Mutations in a nanobody designed against a YlxR domain-containing protein

The nanobody covers a largely basic surface on a YlxR domain-containing protein from Bacillota. This surface comprises a helical region and adjoining loops rich in arginine and lysine, together with neighbouring strands. All structures and outcomes here are computed rather than measured, so each ranking is a prediction from a modelled interface.

Target sequence: MKKKTPPMRICVGCGELCNKKEMLRIVASPEGTIAIDRTGKAAGRGAYIEPKAECFETAYKAKRLERSLKRAVSADIYENLKAELGLNEAE

Starting nanobody: QVQLQESGGGLVQPGGSLRLSCAASGRSLSNYDMSWFRQAPGKEREFVAVAEGGGGRPFYADSVQGRFTVSRDDAKNTVYLQMNSLKPEDTAVYYCAIDIIEGGRRVDDYWGQGTQVTVSS

Here is the predicted structure of the unmutated complex.
Amino acid sequence: MKKKTPPMRICVGCGELCNKKEMLRIVASPEGTIAIDRTGKAAGRGAYIEPKAECFETAYKAKRLERSLKRAVSADIYENLKAELGLNEAE
Amino acid sequence: QVQLQESGGGLVQPGGSLRLSCAASGRSLSNYDMSWFRQAPGKEREFVAVAEGGGGRPFYADSVQGRFTVSRDDAKNTVYLQMNSLKPEDTAVYYCAIDIIEGGRRVDDYWGQGTQVTVSS
């Protein structure tokens, strides 16, 4: 039997490997639709991000979702992600 | 240190074509994805296309699918964006970008300085 390793993915914000269960998944479906995937089961290319303000800011400024998903990502998707991560507070 | 230099921009009429180049120096980029983005005045930078490293396939934004073709020449350490059937809404500064991923983590990323494309009738 293979050694059990936690499922790890790159956080698109900080670029480090993190446990994917501790991150929010954004998926590009085979049809090209981009959505936040709360189930972890949606088909398509996934990108993962830790629920931290610095990770969101880095991902937004460097367009890390687009680079990871290889798709255009609308401002609406970034706004929804920010809200989902609880980051709508003013400075 | 990686430096990216875009070239090939200019003024073109609607329906015309341009070929952009992004030449890299500092290291071989054959194993890394090379992306094109663009930024129109007053707008956010947006994804245009990516040429996957390692002989992978290209991906395109819906707005350019069928009109733009990305390619790479790894011997010249250069990626290209062939833009056909240009429209005024393609007017933007075009940037190339690279992600350096080693050991399962992103160790660096780089952007070029951009090249202006203007499509006007």

Numbering runs sequentially along each chain and follows no antibody scheme. Target residues are always labelled as such, and all others belong to the nanobody.

In the starting model, framework residues Phe37 and Phe47 lie against the target's helical region and the loop beyond it. Asp33 and Glu52 pair with target Lys70, Asp99 and Asp109 pair with target Arg64 and Arg67, and the middle of CDR3 reaches the strands. Each step mutates the template, meaning the best design so far, and is compared with it.

1. P58T replaces a CDR2 proline that has no stable contact with the target. The variant ranks better and becomes the template. Thr58 makes no stable contact either, so the contacts do not explain the gain. Removing the proline ring may relax the backbone beside Phe59, which rests on target Lys70.

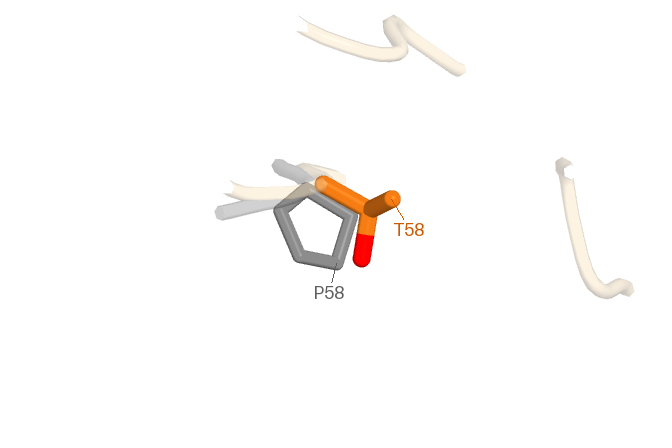
P58T is shown with the old side chain in gray and the new in orange; target residues, blue in the close-ups, are too distant to be drawn here. Throughout, dashed lines are the polar contacts of just the one model drawn; the description keeps to bonds found in a majority of the models.

2. A97E puts an acid at the base of CDR3, where the alanine only grazes target Arg67. This design ranks far worse, and no reliable bound arrangement emerges for it. Although a positive charge is nearby, the position probably lacks room for a long side chain that is also costly to bury.

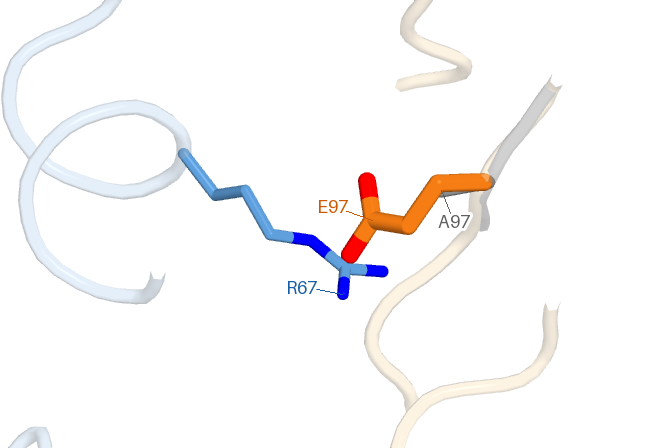
A97E is overlaid on the template's pose beside target Arg67.

3. R106Q alters a CDR3 arginine that shares a backbone hydrogen bond with target Gly15, lies against target Gly15 and Arg64, and sits near the like charges of target Arg64 and Arg67. The result ranks worse. Gln106 keeps both interactions with target Gly15 but no longer rests on target Arg64. The lost packing seems to outweigh any relief from charge repulsion.

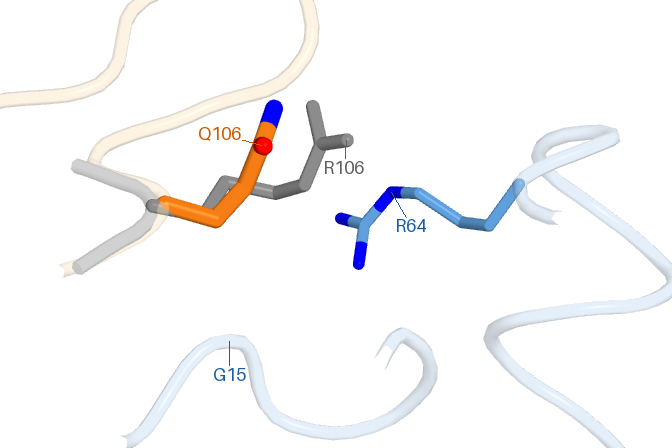
R106Q is shown with target Gly15 and Arg64.

4. D99A removes a CDR3 carboxylate that, in this template, lies against target Arg67 and forms a salt bridge with it. The alanine variant ranks worse. Ala99 hardly reaches the arginine, and the backbone of neighbouring Ile98 loses its hydrogen bond to the same residue. The aspartate probably both offsets the charge of target Arg67 and positions it for other contacts.

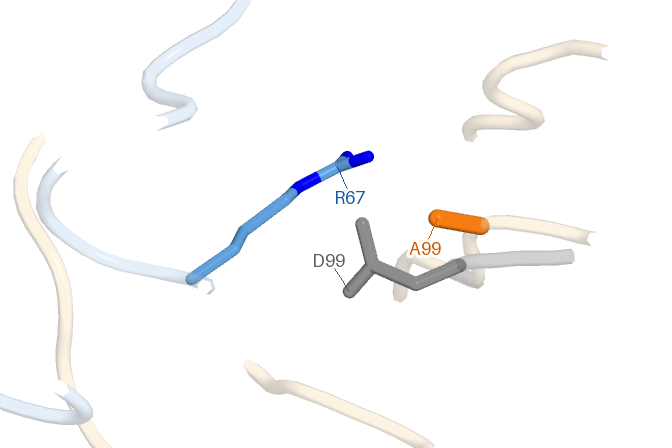
D99A appears next to target Arg67.

5. G103N/G104Y/D108E changes three CDR3 positions. Gly103 brushes target Leu17, Gly104 brushes target Ile10 and Leu17, and Asp108 has no lasting contact. The ranking is about the same, and the template stays. Tyr104 now lies on target Leu17, Asn103 and Glu108 find no steady partner, and Arg106 is no longer near target Arg67. Either the added packing is worth little or the accompanying changes cancel it.

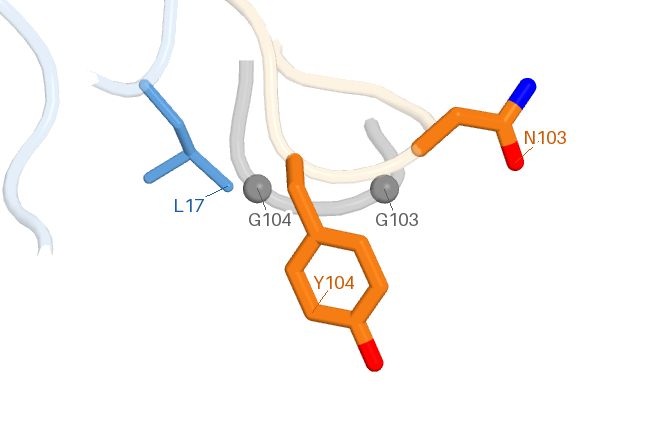
G103N and G104Y are shown with target Leu17.

6. D109E lengthens a CDR3 acid that lies against target Arg64 and Arg67 and forms salt bridges with both. Glutamate ranks worse. The salt bridges survive, but packing against target Arg64 is lost, and framework Trp111 leaves target Ala62. Since the charge is unchanged, the extra methylene group is likely to spoil a close fit.

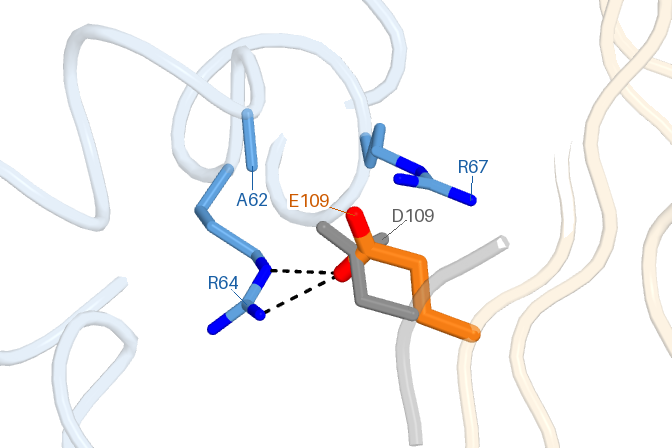
D109E is shown among target Ala62, Arg64 and Arg67.

7. V50Q puts a polar side chain in place of a CDR2 valine that rests on target Lys70. The mutation ranks better and is carried forward. Gln50 preserves that packing and adds hydrogen bonds to target Lys70 and to the backbone of target Arg67. Glutamine appears to suit the site because its methylene groups can lie along the lysine while its amide reaches polar partners.

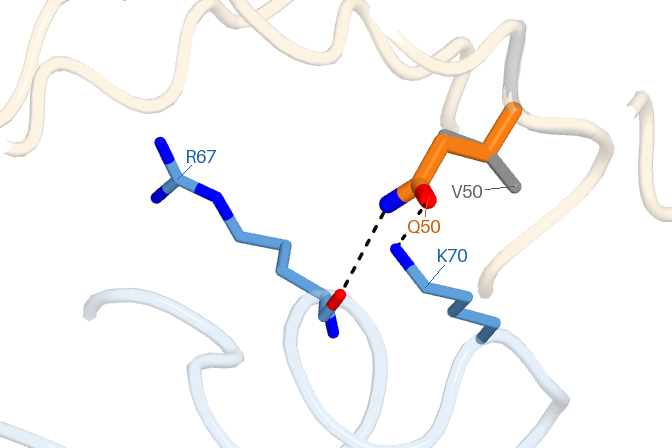
V50Q is shown with target Arg67 and Lys70.

8. D33E/E52D/R105H involves all three CDRs. Asp33 in CDR1 and Glu52 in CDR2 form salt bridges with target Lys70, which Glu52 also lies against, while Arg105 in CDR3 packs and pairs with target Glu16. Together the mutations rank worse. Both acids still pair with the lysine, but Asp52 lacks the packing, and His105 contacts target Ile10 instead of Glu16. Trp111 gains contact with target Lys63, whereas Asp99 and Ile101 lose packing and Arg106 loses its backbone bond to target Gly15. A shifted CDR3 may be responsible, though no single mutation can be blamed.

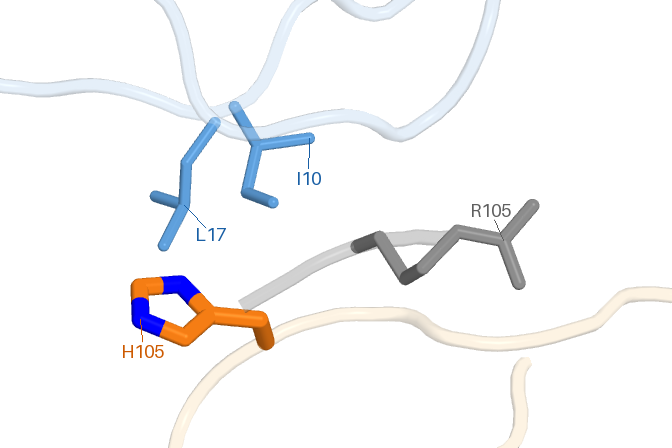
R105H is shown with target Ile10 and Leu17, with the template overlaid on the variant's pose.

9. D33W/E52W/D99W substitutes tryptophan for the two acids paired with target Lys70 and for one paired with target Arg67. The triple mutant ranks far worse and cannot be placed on the target with confidence. Large neutral rings cannot form these salt bridges and probably crowd the interface, although the three effects are not separable.

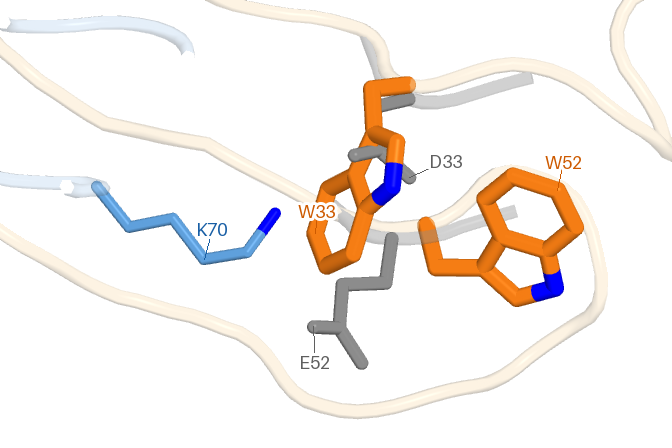
D33W and E52W are overlaid on the template's pose near target Lys70.

10. S35G removes the side chain of a CDR1 serine that makes only glancing contact with target Arg67. With glycine here, the design ranks worse. Gly35 has no stable contact, and Gln50 loses its hydrogen bond to the backbone of target Arg67, although Asp109 and Trp111 gain some packing. The serine may help to orient its neighbours or keep the local backbone firm.

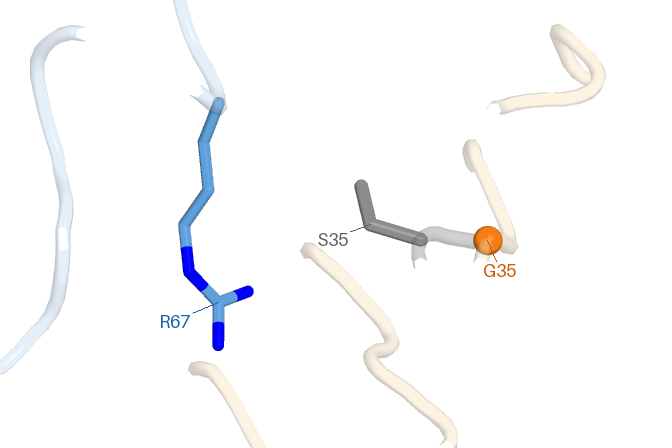
S35G appears beside target Arg67.

11. Q50N/F59L/D109E shortens the glutamine bonded to target Arg67 and Lys70, replaces a CDR2 ring lying on target Arg45 and Lys70, and lengthens the acid paired with target Arg64 and Arg67. This combination ranks far worse. Asn50 still touches target Lys70 but makes neither hydrogen bond, and Leu59 keeps only the lysine contact. Glu109 retains its salt bridges, while Asp99 loses packing against target Arg67. D109E is unfavourable alone in step 6, and the reduced reach in CDR2 plausibly adds to that cost.

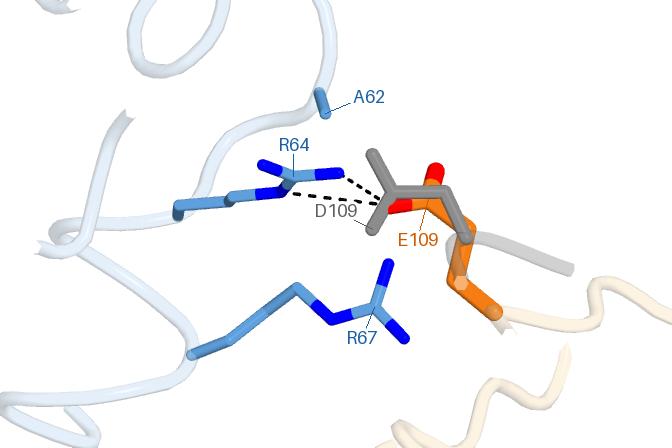
D109E, one of the three mutations, is shown with target Ala62, Arg64 and Arg67.

12. Y110F takes the hydroxyl from a CDR3 tyrosine that just skims target Arg67. The variant ranks about level with the template and is not kept. Phe110 has no persistent target contact, and the hydroxyl seems to contribute little.

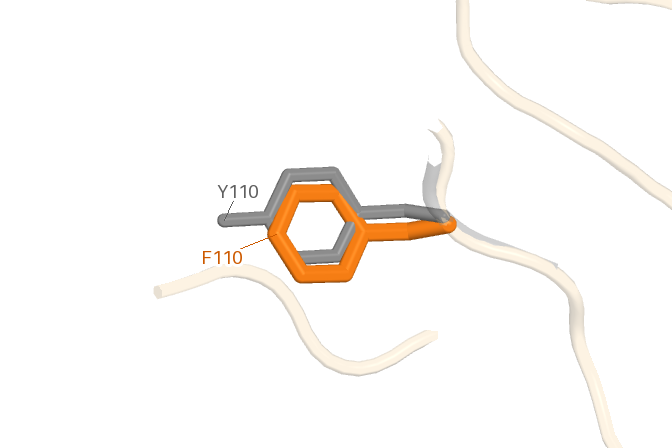
Y110F is shown with no target residue near enough to draw.

13. D33Q neutralizes the CDR1 acid that forms a salt bridge with target Lys70. The ranking is essentially unchanged, so Asp33 stays. Gln33 hydrogen bonds to target Lys70 and the backbone of target Arg67. Elsewhere, Asp109 gains packing against target Arg67 and Ile101 leaves target Ile10. Hydrogen bonds can apparently stand in for this salt bridge, perhaps because Glu52 still supplies a countercharge.

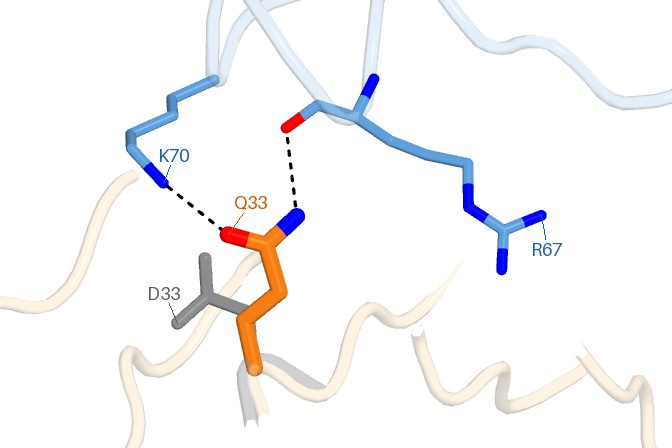
D33Q is shown with target Arg67 and Lys70.

14. V107L/D108E/D109T changes consecutive CDR3 residues. Val107 and Asp108 have no stable target contacts, while Asp109 forms salt bridges with target Arg64 and Arg67. The design ranks better, and all three mutations enter the template. Leu107 nestles against target Ile10, Gly15 and Arg64 and takes over from Arg106 the backbone hydrogen bond to target Gly15. Thr109 hydrogen bonds to both target arginines, and Glu108 only grazes target Arg64. Arg105 gains a backbone bond to target Leu17, and Ser35 and Ala97 close in on target Arg67. Salt bridges from Glu44 to target Lys63 and from Arg105 to target Glu16 are lost. A closer fit of CDR3 along the strand probably outweighs the lost charge pairs, but the gain belongs to the set as a whole.

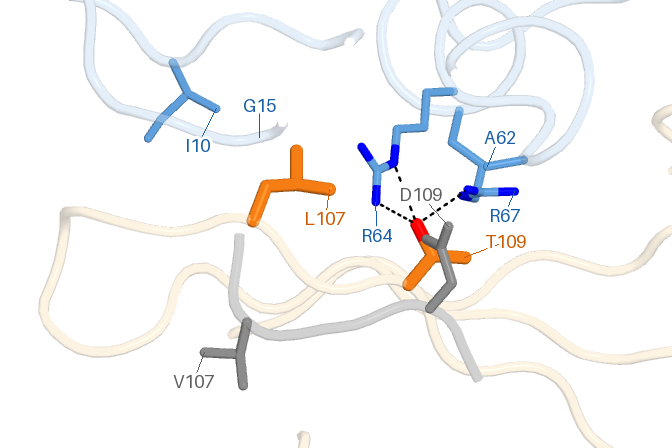
V107L and D109T are shown with target Ile10, Gly15, Ala62, Arg64 and Arg67.

15. L107I moves the branch point of the leucine that lies against target Ile10, Gly15 and Arg64. The isomer ranks worse. Ile107 keeps the same partners and the backbone hydrogen bond, while Ala97 loses its packing against target Arg67. The contacts explain little here, although branching next to the backbone may subtly change how the loop sits.

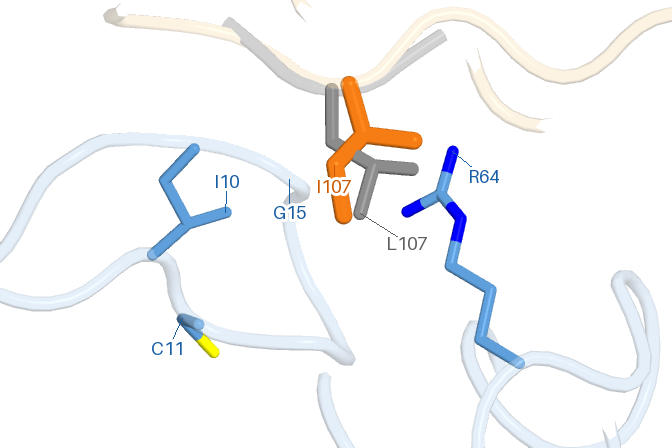
L107I is shown among target Ile10, Cys11, Gly15 and Arg64.

16. D99N converts to an amide the aspartate that packs and pairs with target Arg67. It ranks far worse, and modelling yields no dependable complex. Asparagine is nearly the same size as aspartate, which points, along with step 4, to a need for negative charge. The contacts do not reveal why the penalty exceeds that of alanine, which is tested on a different template.

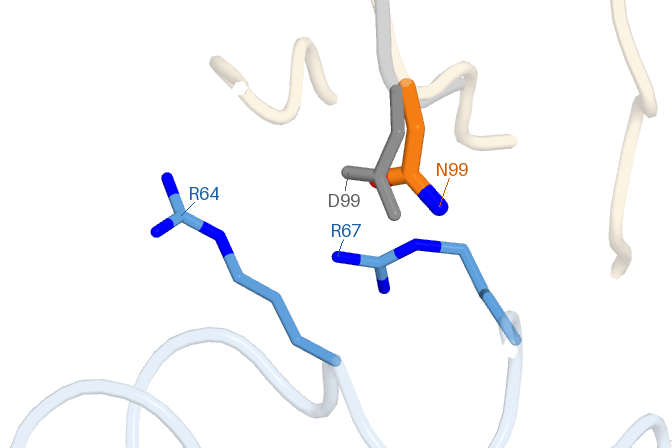
D99N is overlaid on the template's pose with target Arg64 and Arg67.

The best design overall comes from step 14 and carries V50Q/P58T/V107L/D108E/D109T. It ranks far better than the starting nanobody, and its interface is predicted with confidence.

Final nanobody: QVQLQESGGGLVQPGGSLRLSCAASGRSLSNYDMSWFRQAPGKEREFVAQAEGGGGRTFYADSVQGRFTVSRDDAKNTVYLQMNSLKPEDTAVYYCAIDIIEGGRRLETYWGQGTQVTVSS

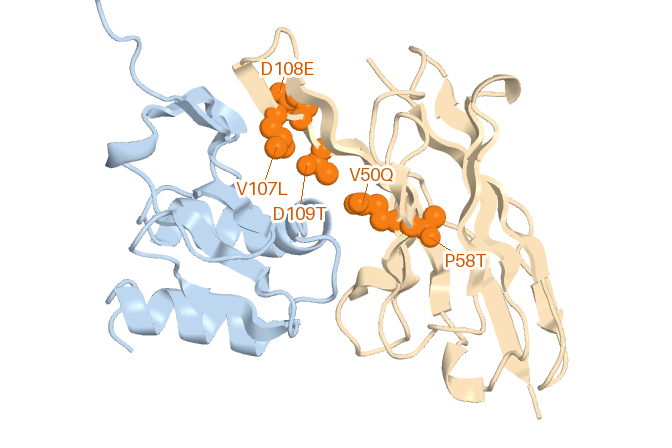
The final complex is shown with the target in pale blue, the nanobody in pale orange and the mutated side chains as orange spheres.

The predictions favour a binder that surrounds target Arg64, Arg67 and Lys70 with closely fitted polar groups. Around the arginines, they favour aspartate at 99, small side chains at Ser35 and Ala97, and a short polar residue at 109, where threonine serves in company with Leu107 and Glu108. Around the lysine, they favour the reach and hydrogen bonding of Gln50, and accept either aspartate or glutamine at 33. Threonine is preferred to proline at 58, despite making no stable contact.

Along the target's strands, the preferred design packs Leu107 against target Ile10 and makes backbone hydrogen bonds to target Gly15 and Leu17. Glu52 supplies a further salt bridge, and Phe37, Phe47, Phe59 and Trp111 supply aromatic packing, although none of these five is tested alone.

The predictions disfavour neutralizing Asp99, placing glutamate at 97 or 109, glycine at 35, glutamine at 106 or isoleucine at 107, and replacing the acids at 33, 52 and 99 together with tryptophan. On this basic surface, negative charge appears to help only where the side chain also has the length and shape to fit.